The surface this nanobody covers on its target, a DUF3168 domain-containing protein from an uncultured Megasphaera species, is made of two helical stretches and the loops that follow them. All structures and outcomes here come from a prediction model, and real binding may differ.

Target sequence: MEPRSIPLNEIQRALYELLSHGLVGIPVYDRIPGGKEKMPYIWLGDFSGEPVTDTKGILLHRVRQVLDVWSDQPGKKEISRILGEIVYLTTYGRLPLQGYTQIGNTRIASYETMPEVYPNGTGAYHGRLVMEYMVTEEENR

Starting nanobody: QVQLQESGGGLVQAGGSLRLSCAVSGIPVSHYFLYWYRQAPGKQRELVAIIRPLGSIYYADSAKGRFTISRDNTKNTVYLQMDNLKPEDTAVYYCNALQGYRTYWGQGTQVTVSS

Co-folded model of the target and the binder:
Amino acid sequence: MEPRSIPLNEIQRALYELLSHGLVGIPVYDRIPGGKEKMPYIWLGDFSGEPVTDTKGILLHRVRQVLDVWSDQPGKKEISRILGEIVYLTTYGRLPLQGYTQIGNTRIASYETMPEVYPNGTGAYHGRLVMEYMVTEEENR
Amino acid sequence: QVQLQESGGGLVQAGGSLRLSCAVSGIPVSHYFLYWYRQAPGKQRELVAIIRPLGSIYYADSAKGRFTISRDNTKNTVYLQMDNLKPEDTAVYYCNALQGYRTYWGQGTQVTVSS
Repeated sequence: MEPRSIPLNEIQRALYELLSHGLVGIPVYDRIPGGKEKMPYIWLGDFSGEPVTDTKGILLHRVRQVLDVWSDQPGKKEISRILGEIVYLTTYGRLPLQGYTQIGNTRIASYETMPEVYPNGTGAYHGRLVMEYMVTEEENR
Repeated sequence: QVQLQESGGGLVQAGGSLRLSCAVSGIPVSHYFLYWYRQAPGKQRELVAIIRPLGSIYYADSAKGRFTISRDNTKNTVYLQMDNLKPEDTAVYYCNALQGYRTYWGQGTQVTVSS
């Protein structure tokens, strides 16, 4: 069965709304940051999808969404807390999507933090969270 | 069954204080994003404060320095301490809990600040 549509915009919309509501005070960007954003912030980064067929021939979309989180605090406490709060917010329940149904819960595929140290001795922490969604197309749009 | 019930509202003179309570049953308050909202007559509902599962707190600009959100995990209760109240704080105050996309609302408690 061939896909009739691509769920990427709906997943991004629903996730943006969820993050913006749960993490008020931490800006969420769905566009490429310009480099002057005040930290901390969350960027809805790369996302991709592939159509897959389950064992019964039902078409699913497997979507991966990267979240990039930035913190300019001098240690890992803030970045780790933000990542943890995102996990609390996103892995329980299913996104409300128009035209699609999420199958199962959001899976956390990976998480990591990376320091960034600048020549002037200041720095930041970059957190990266990869989330996986499985969705099926609803028959009546 | 999850239920949220606000209390502690009432009439108070400007400059006074009130403490709102939100008693929560059916879920542990420590695992949820917990919010206070308010809605004045003829206005849209606005966010007042958030306490998050890992302890971070957010205040709207209108609340900073005057209001304090807290929770008591043993009583499963969320609080909003409101100090130096002004007539513009008059509104129905709502407690709200969120985990994932599951959201639960209280029925609200009226706060009226007279001049």

Numbering runs sequentially along each chain, without an antibody numbering scheme. Every swap is in the binder, and each variant is compared with the parent sequence, the best design up to that point.

What is the expected effect of L54Y+Y101H, given that CDR2's Leu54 rests on target Gly84, Glu85 and Tyr88, and CDR3's Tyr101 lies along the target loop from Gly93 to Pro96?

It is expected to diminish binding greatly, leaving no reliable pose. Tyrosine may be too bulky against the helix, or histidine may suit the loop poorly.

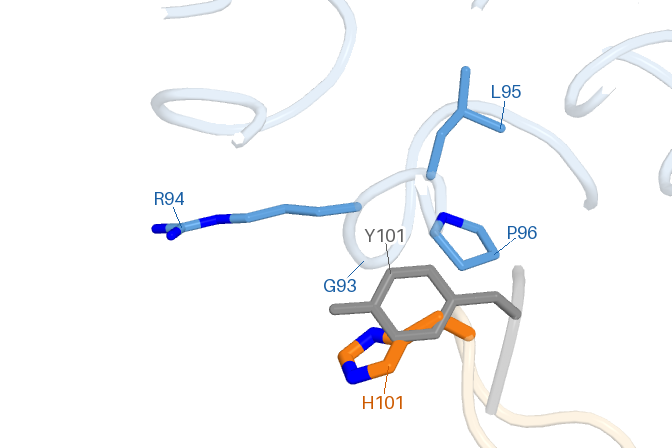
Y101H beside target Gly93 to Pro96, with the old side chain gray, the new one orange and target residues blue. Only one of the repeated predictions is pictured each time, with dashes for its possible hydrogen bonds; the text goes by what most predictions agree on, which may be fewer bonds.

If you tried S56Y, changing a CDR2 serine that touches target Arg81 and hydrogen-bonds to Glu85, what would you anticipate?

A steep decline in predicted binding, with no convincing placement. A large ring probably cannot fit where the small hydroxyl reaches Glu85.

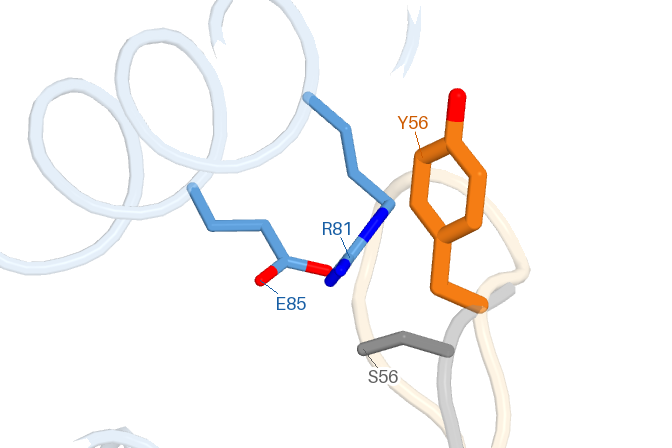
S56Y with target Arg81 and Glu85.

Would you expect S56T+R102V, which changes that same serine and a CDR3 arginine grazing target Tyr92, to help the binder engage?

Yes, it should help greatly, and this becomes the parent sequence. Thr56 keeps the hydrogen bond, packs against Arg81 and Glu85, and adds a backbone hydrogen bond to Glu85, as does binder Gly55. Val102 makes no consistent contact. Threonine's compact hydroxyl-bearing side chain is a plausible explanation, though neither swap is tested alone.

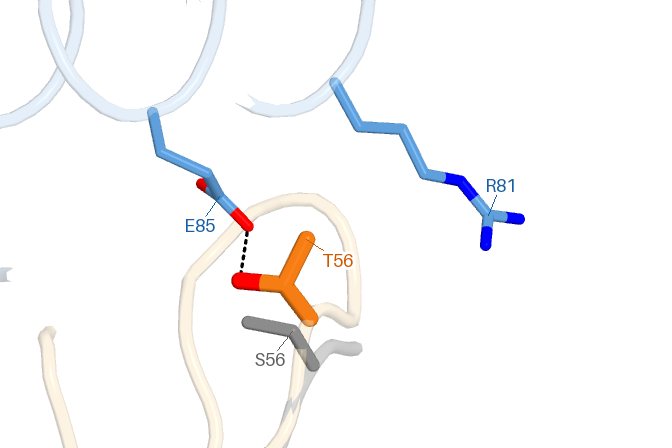
S56T with target Arg81 and Glu85.

Is H31I, at a CDR1 histidine that only brushes target Tyr88, predicted to give the better binder?

No, it is predicted to be comparable, and the parent sequence stays. Ile31 does pack against Tyr88, but this peripheral contact seems to add little.

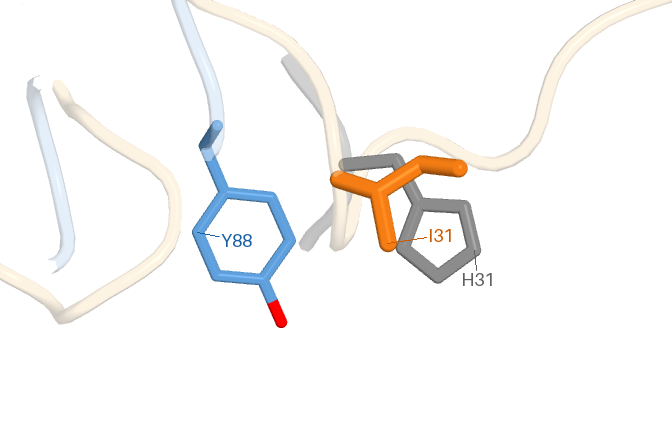
H31I with target Tyr88.

Does Y35V+P53K improve complementarity, where CDR1's Tyr35 hydrogen-bonds to the backbone of target His21 and CDR2's Pro53 sits against Tyr88?

No, predicted binding worsens sharply and the pose becomes uncertain. A flexible, charged lysine may replace proline's rigid ring poorly, although the tyrosine's loss could also contribute.

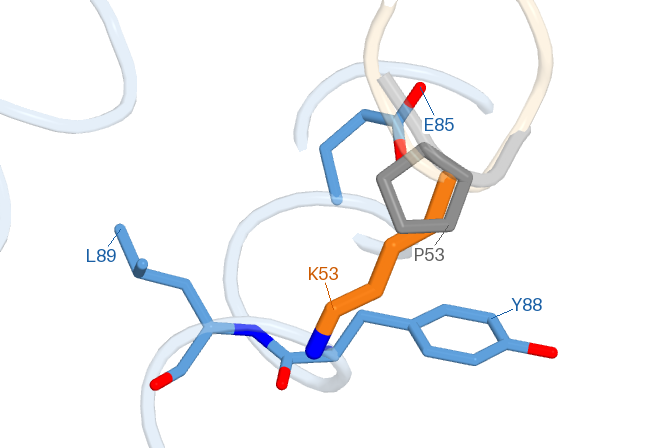
P53K near target Glu85, Tyr88 and Leu89.

What should Y35M+Y101T do to binding, with Tyr35 still bonded to His21, and Tyr101 now bonded to the backbone of target Ala14 and touching Leu18, Leu95 and Pro96?

It is expected to enhance binding, and both swaps are carried forward. Met35 has no lasting contact, so the His21 bond is evidently dispensable. Thr101 packs on target Arg94 and hydrogen-bonds to its backbone. A short polar side chain may suit that loop edge, but the credit cannot be divided.

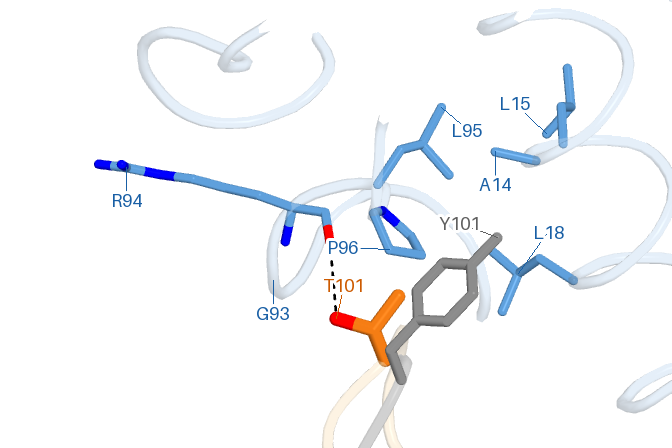
Y101T with target Ala14, Leu18 and the Gly93 to Pro96 loop.

What would you anticipate from G55H+Q99F, when the backbone of CDR2's Gly55 bonds to target Glu85 and CDR3's Gln99 leans on Tyr92?

A large predicted decline, without a dependable pose. Glycine may permit a turn that histidine strains, or phenylalanine may crowd Tyr92.

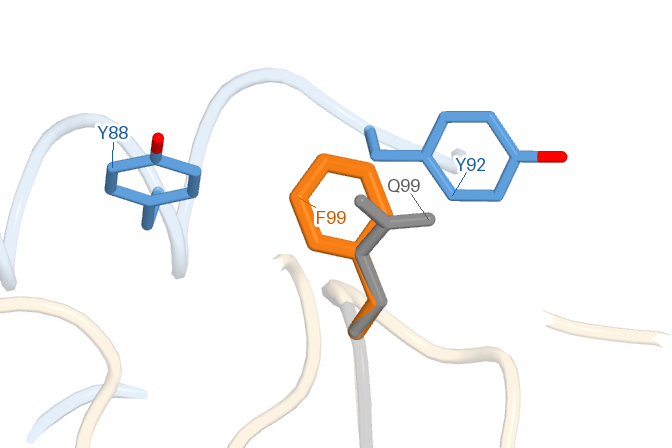
Q99F near target Tyr88 and Tyr92.

Should F33M help engagement, considering that CDR1's Phe33 packs against target Gly22, Glu85, Tyr88 and Leu89?

No, it should hinder engagement severely, and the model cannot place the binder with confidence. Methionine is also hydrophobic, so the broad, rigid ring is probably what bridges the two helices.

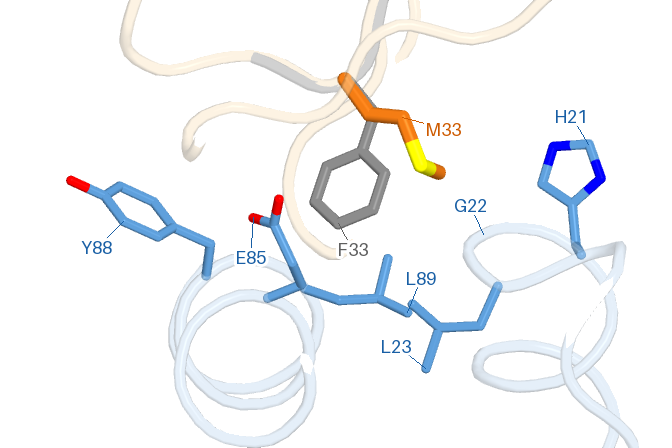
F33M among target Gly22, Glu85, Tyr88 and Leu89.

Is L54H+V102M predicted to bind better, with Leu54 now packed on target Arg81, Gly84, Glu85 and Tyr88 and backbone-bonded to Arg81 and Glu85, and Val102 now touching Tyr92?

No, it is predicted to be far worse, with no settled pose. Both rings tried at position 54 appear in much poorer variants, which suggests an aliphatic side chain fits best, though each comes with a second swap.

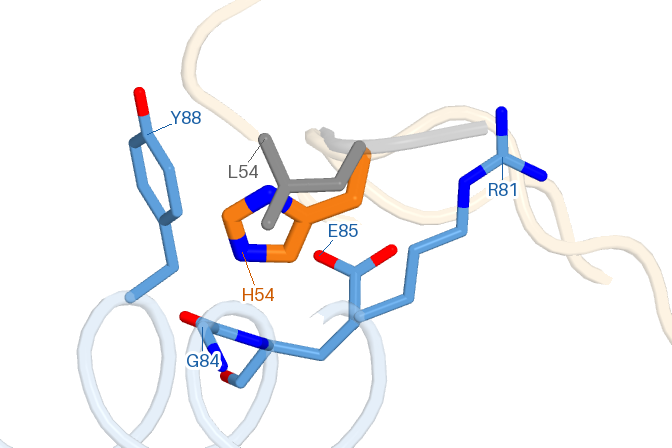
L54H against target Arg81, Gly84, Glu85 and Tyr88.

Does F33P+T56I improve the fit, replacing the ring between the target helices and the threonine that hydrogen-bonds to target Glu85?

No, computed binding worsens greatly and no clear pose emerges. Proline lacks the ring's reach and isoleucine lacks the hydroxyl, so either could be responsible.

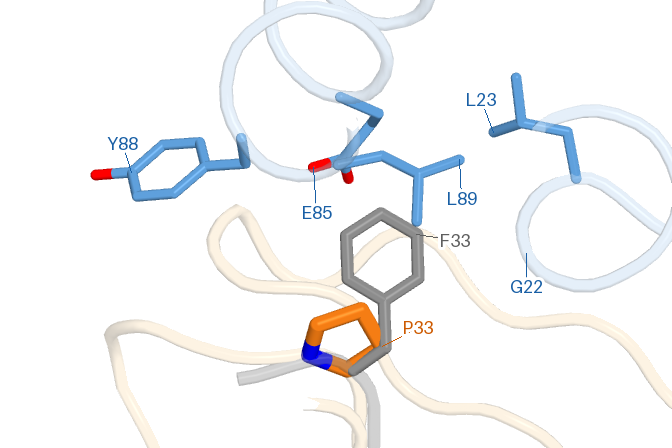
F33P near target Gly22, Glu85, Tyr88 and Leu89.

How is H31F+R52K expected to affect binding, given that His31 skims target Tyr88, while CDR2's Arg52 hydrogen-bonds to the backbones of target Gly22 and Val24 and touches Leu23 and Glu85?

It is expected to diminish binding markedly, and the placement is unreliable. Lysine keeps the charge but probably cannot reproduce arginine's spread of hydrogen bonds. A contribution from Phe31 cannot be excluded.

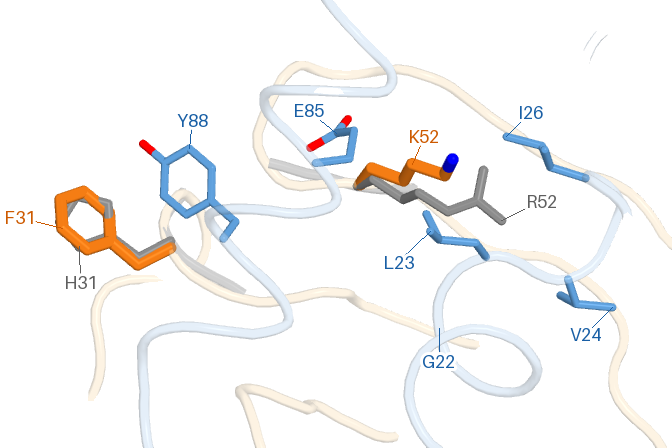
R52K and H31F with target Gly22, Leu23, Val24, Glu85 and Tyr88.

If you tried Y32L, at a CDR1 tyrosine with no regular target contact, what would you anticipate?

A predicted improvement, making this the parent sequence. Leu32 also stays off the target. Elsewhere, binder Leu98 gains contact with His21 and Thr101 with Leu95, while backbone bonds from Leu54 to target Arg81 and from Gly100 to target Leu89 disappear. These contacts do not clearly explain the gain, which may reflect how the loops settle.

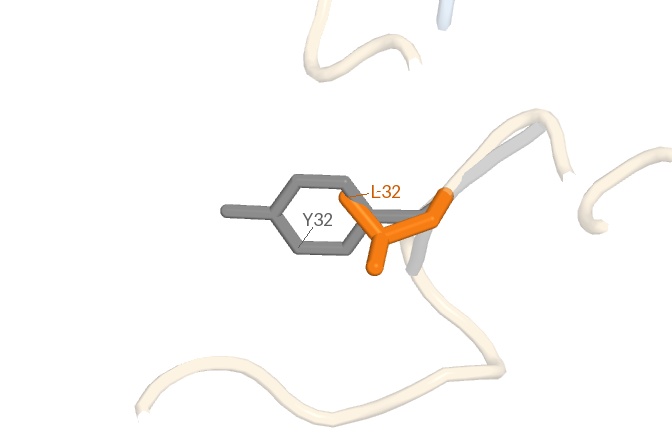
Y32L, with no target residue close enough to be drawn.

Would you expect R52N+L98N to help, where Arg52 bonds to the target backbone at Gly22 and Val24, and CDR3's Leu98 rests on target His21?

No, it should hinder engagement greatly, leaving no trustworthy pose. Asparagine is probably too short to stand in for arginine, and at position 98 it also gives up a hydrophobic contact.

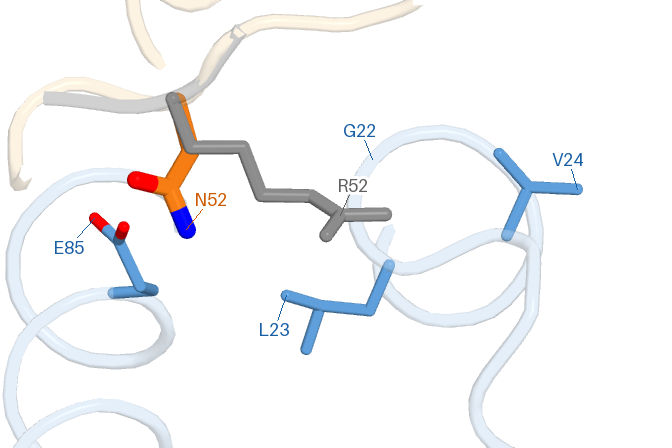
R52N near target Gly22, Leu23, Val24 and Glu85.

Is G55V+G100D predicted to be the better binder, with Gly55 now just grazing target Glu85 and CDR3's Gly100 lightly touching target Leu18, Tyr88, Leu89 and Tyr92?

No, it is predicted to be much worse, with its position unresolved. Either glycine may provide needed room or backbone flexibility, and aspartate brings a charge to largely hydrophobic surroundings.

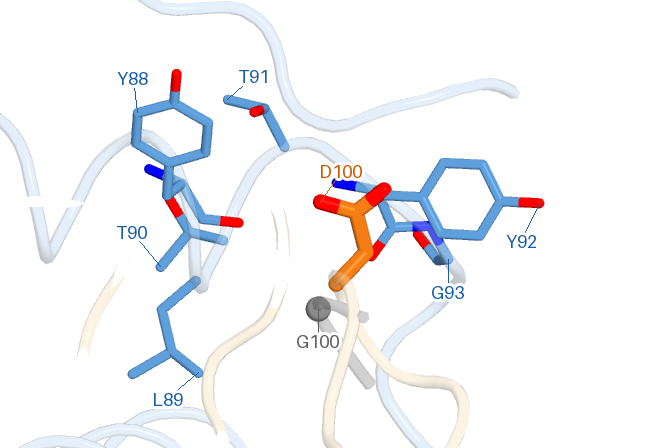
G100D near target Tyr88, Leu89 and Tyr92.

Does Y58N+G100Y improve complementarity, changing that same CDR3 glycine and a CDR2 tyrosine that covers target Val24 and Gly25?

No, modelled binding worsens drastically, without a credible pose. Asparagine would cover less of Val24, and a ring at position 100 may find no room. The two effects cannot be separated.

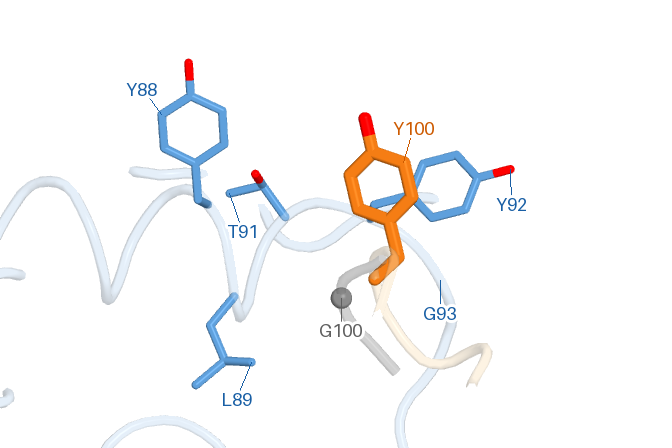
G100Y near target Tyr88, Leu89 and Tyr92.

What is the expected effect of H31I+P53Y, given that His31 lightly touches target Tyr88 and Pro53 packs against it?

It is expected to diminish binding greatly, despite new contacts. Ile31 makes a backbone hydrogen bond to Tyr88, and Tyr53 makes one to Glu85 while packing on Tyr88. Binder Thr101 gains target Tyr92 and Gly93 but loses Leu95, and Leu54 loses Tyr88. Since H31I alone is neutral in an earlier parent sequence, P53Y is the likelier cause, perhaps by reshaping CDR2.

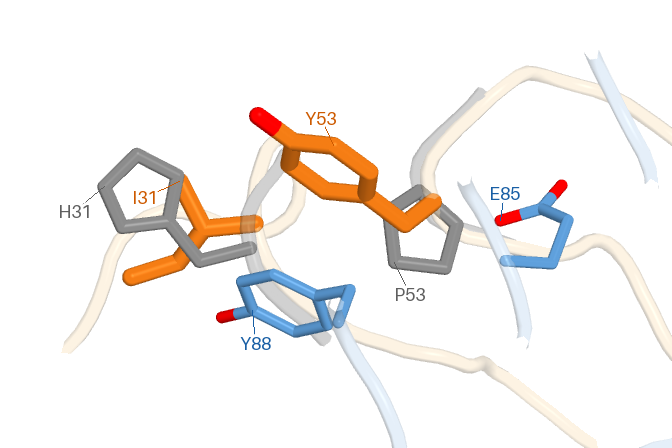
P53Y and H31I with target Glu85 and Tyr88.

What would you anticipate from F33V, at the ring that contacts target Gly22, Glu85, Tyr88 and Leu89?

A decline in predicted binding. Val33 only skims Gly22 and Leu89, and contact with target Arg81 passes from binder Thr56 to Leu54. Valine seems too small to span the site and, like methionine, lacks the flat aromatic face.

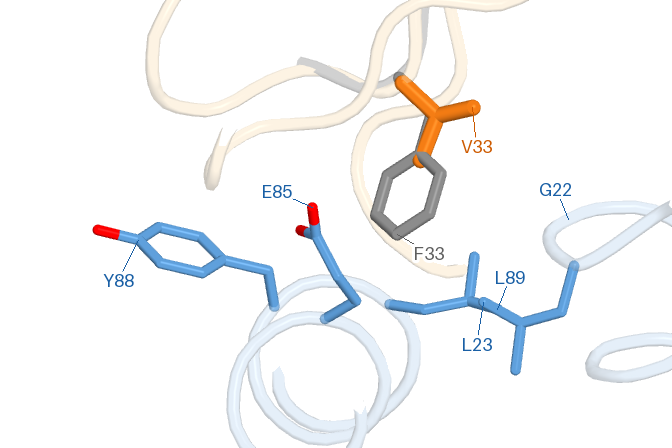
F33V among target Gly22, Glu85, Tyr88 and Leu89.

The best design overall carries Y32L+Y35M+S56T+Y101T+R102V. It is predicted to bind far better than the starting nanobody, with a confidently modelled interface.

Final sequence: QVQLQESGGGLVQAGGSLRLSCAVSGIPVSHLFLMWYRQAPGKQRELVAIIRPLGTIYYADSAKGRFTISRDNTKNTVYLQMDNLKPEDTAVYYCNALQGTVTYWGQGTQVTVSS

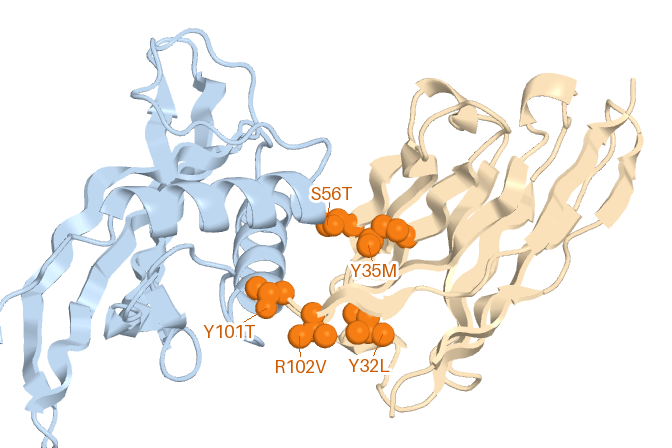
The final complex, with the target pale blue, the binder pale orange and the side chains that differ from the start as orange spheres.

So what does this target want from a binder? The predictions most clearly favor phenylalanine at binder position 33, bridging target Gly22 and the helix bearing Glu85, Tyr88 and Leu89. In CDR2 they favor Arg52 for bonds to the target backbone, Pro53 and Leu54 against Tyr88, and a small hydroxyl side chain at 56 for Glu85. Binder Leu47, Ile50 and Tyr58 give hydrophobic cover to target Val24. In the favored CDR3, Leu98 meets target His21, Gln99 and Val102 flank Tyr92, and a short polar Thr101 bonds to the loop backbone.

The predictions argue against methionine or valine at 33 and a bulky ring at 56. Less certainly, because the evidence comes from paired swaps, they discourage replacing binder residues 52 to 54 or the glycines at 55 and 100. Extra contacts alone do not ensure better predicted binding, and a position off the interface, such as 32, can still matter.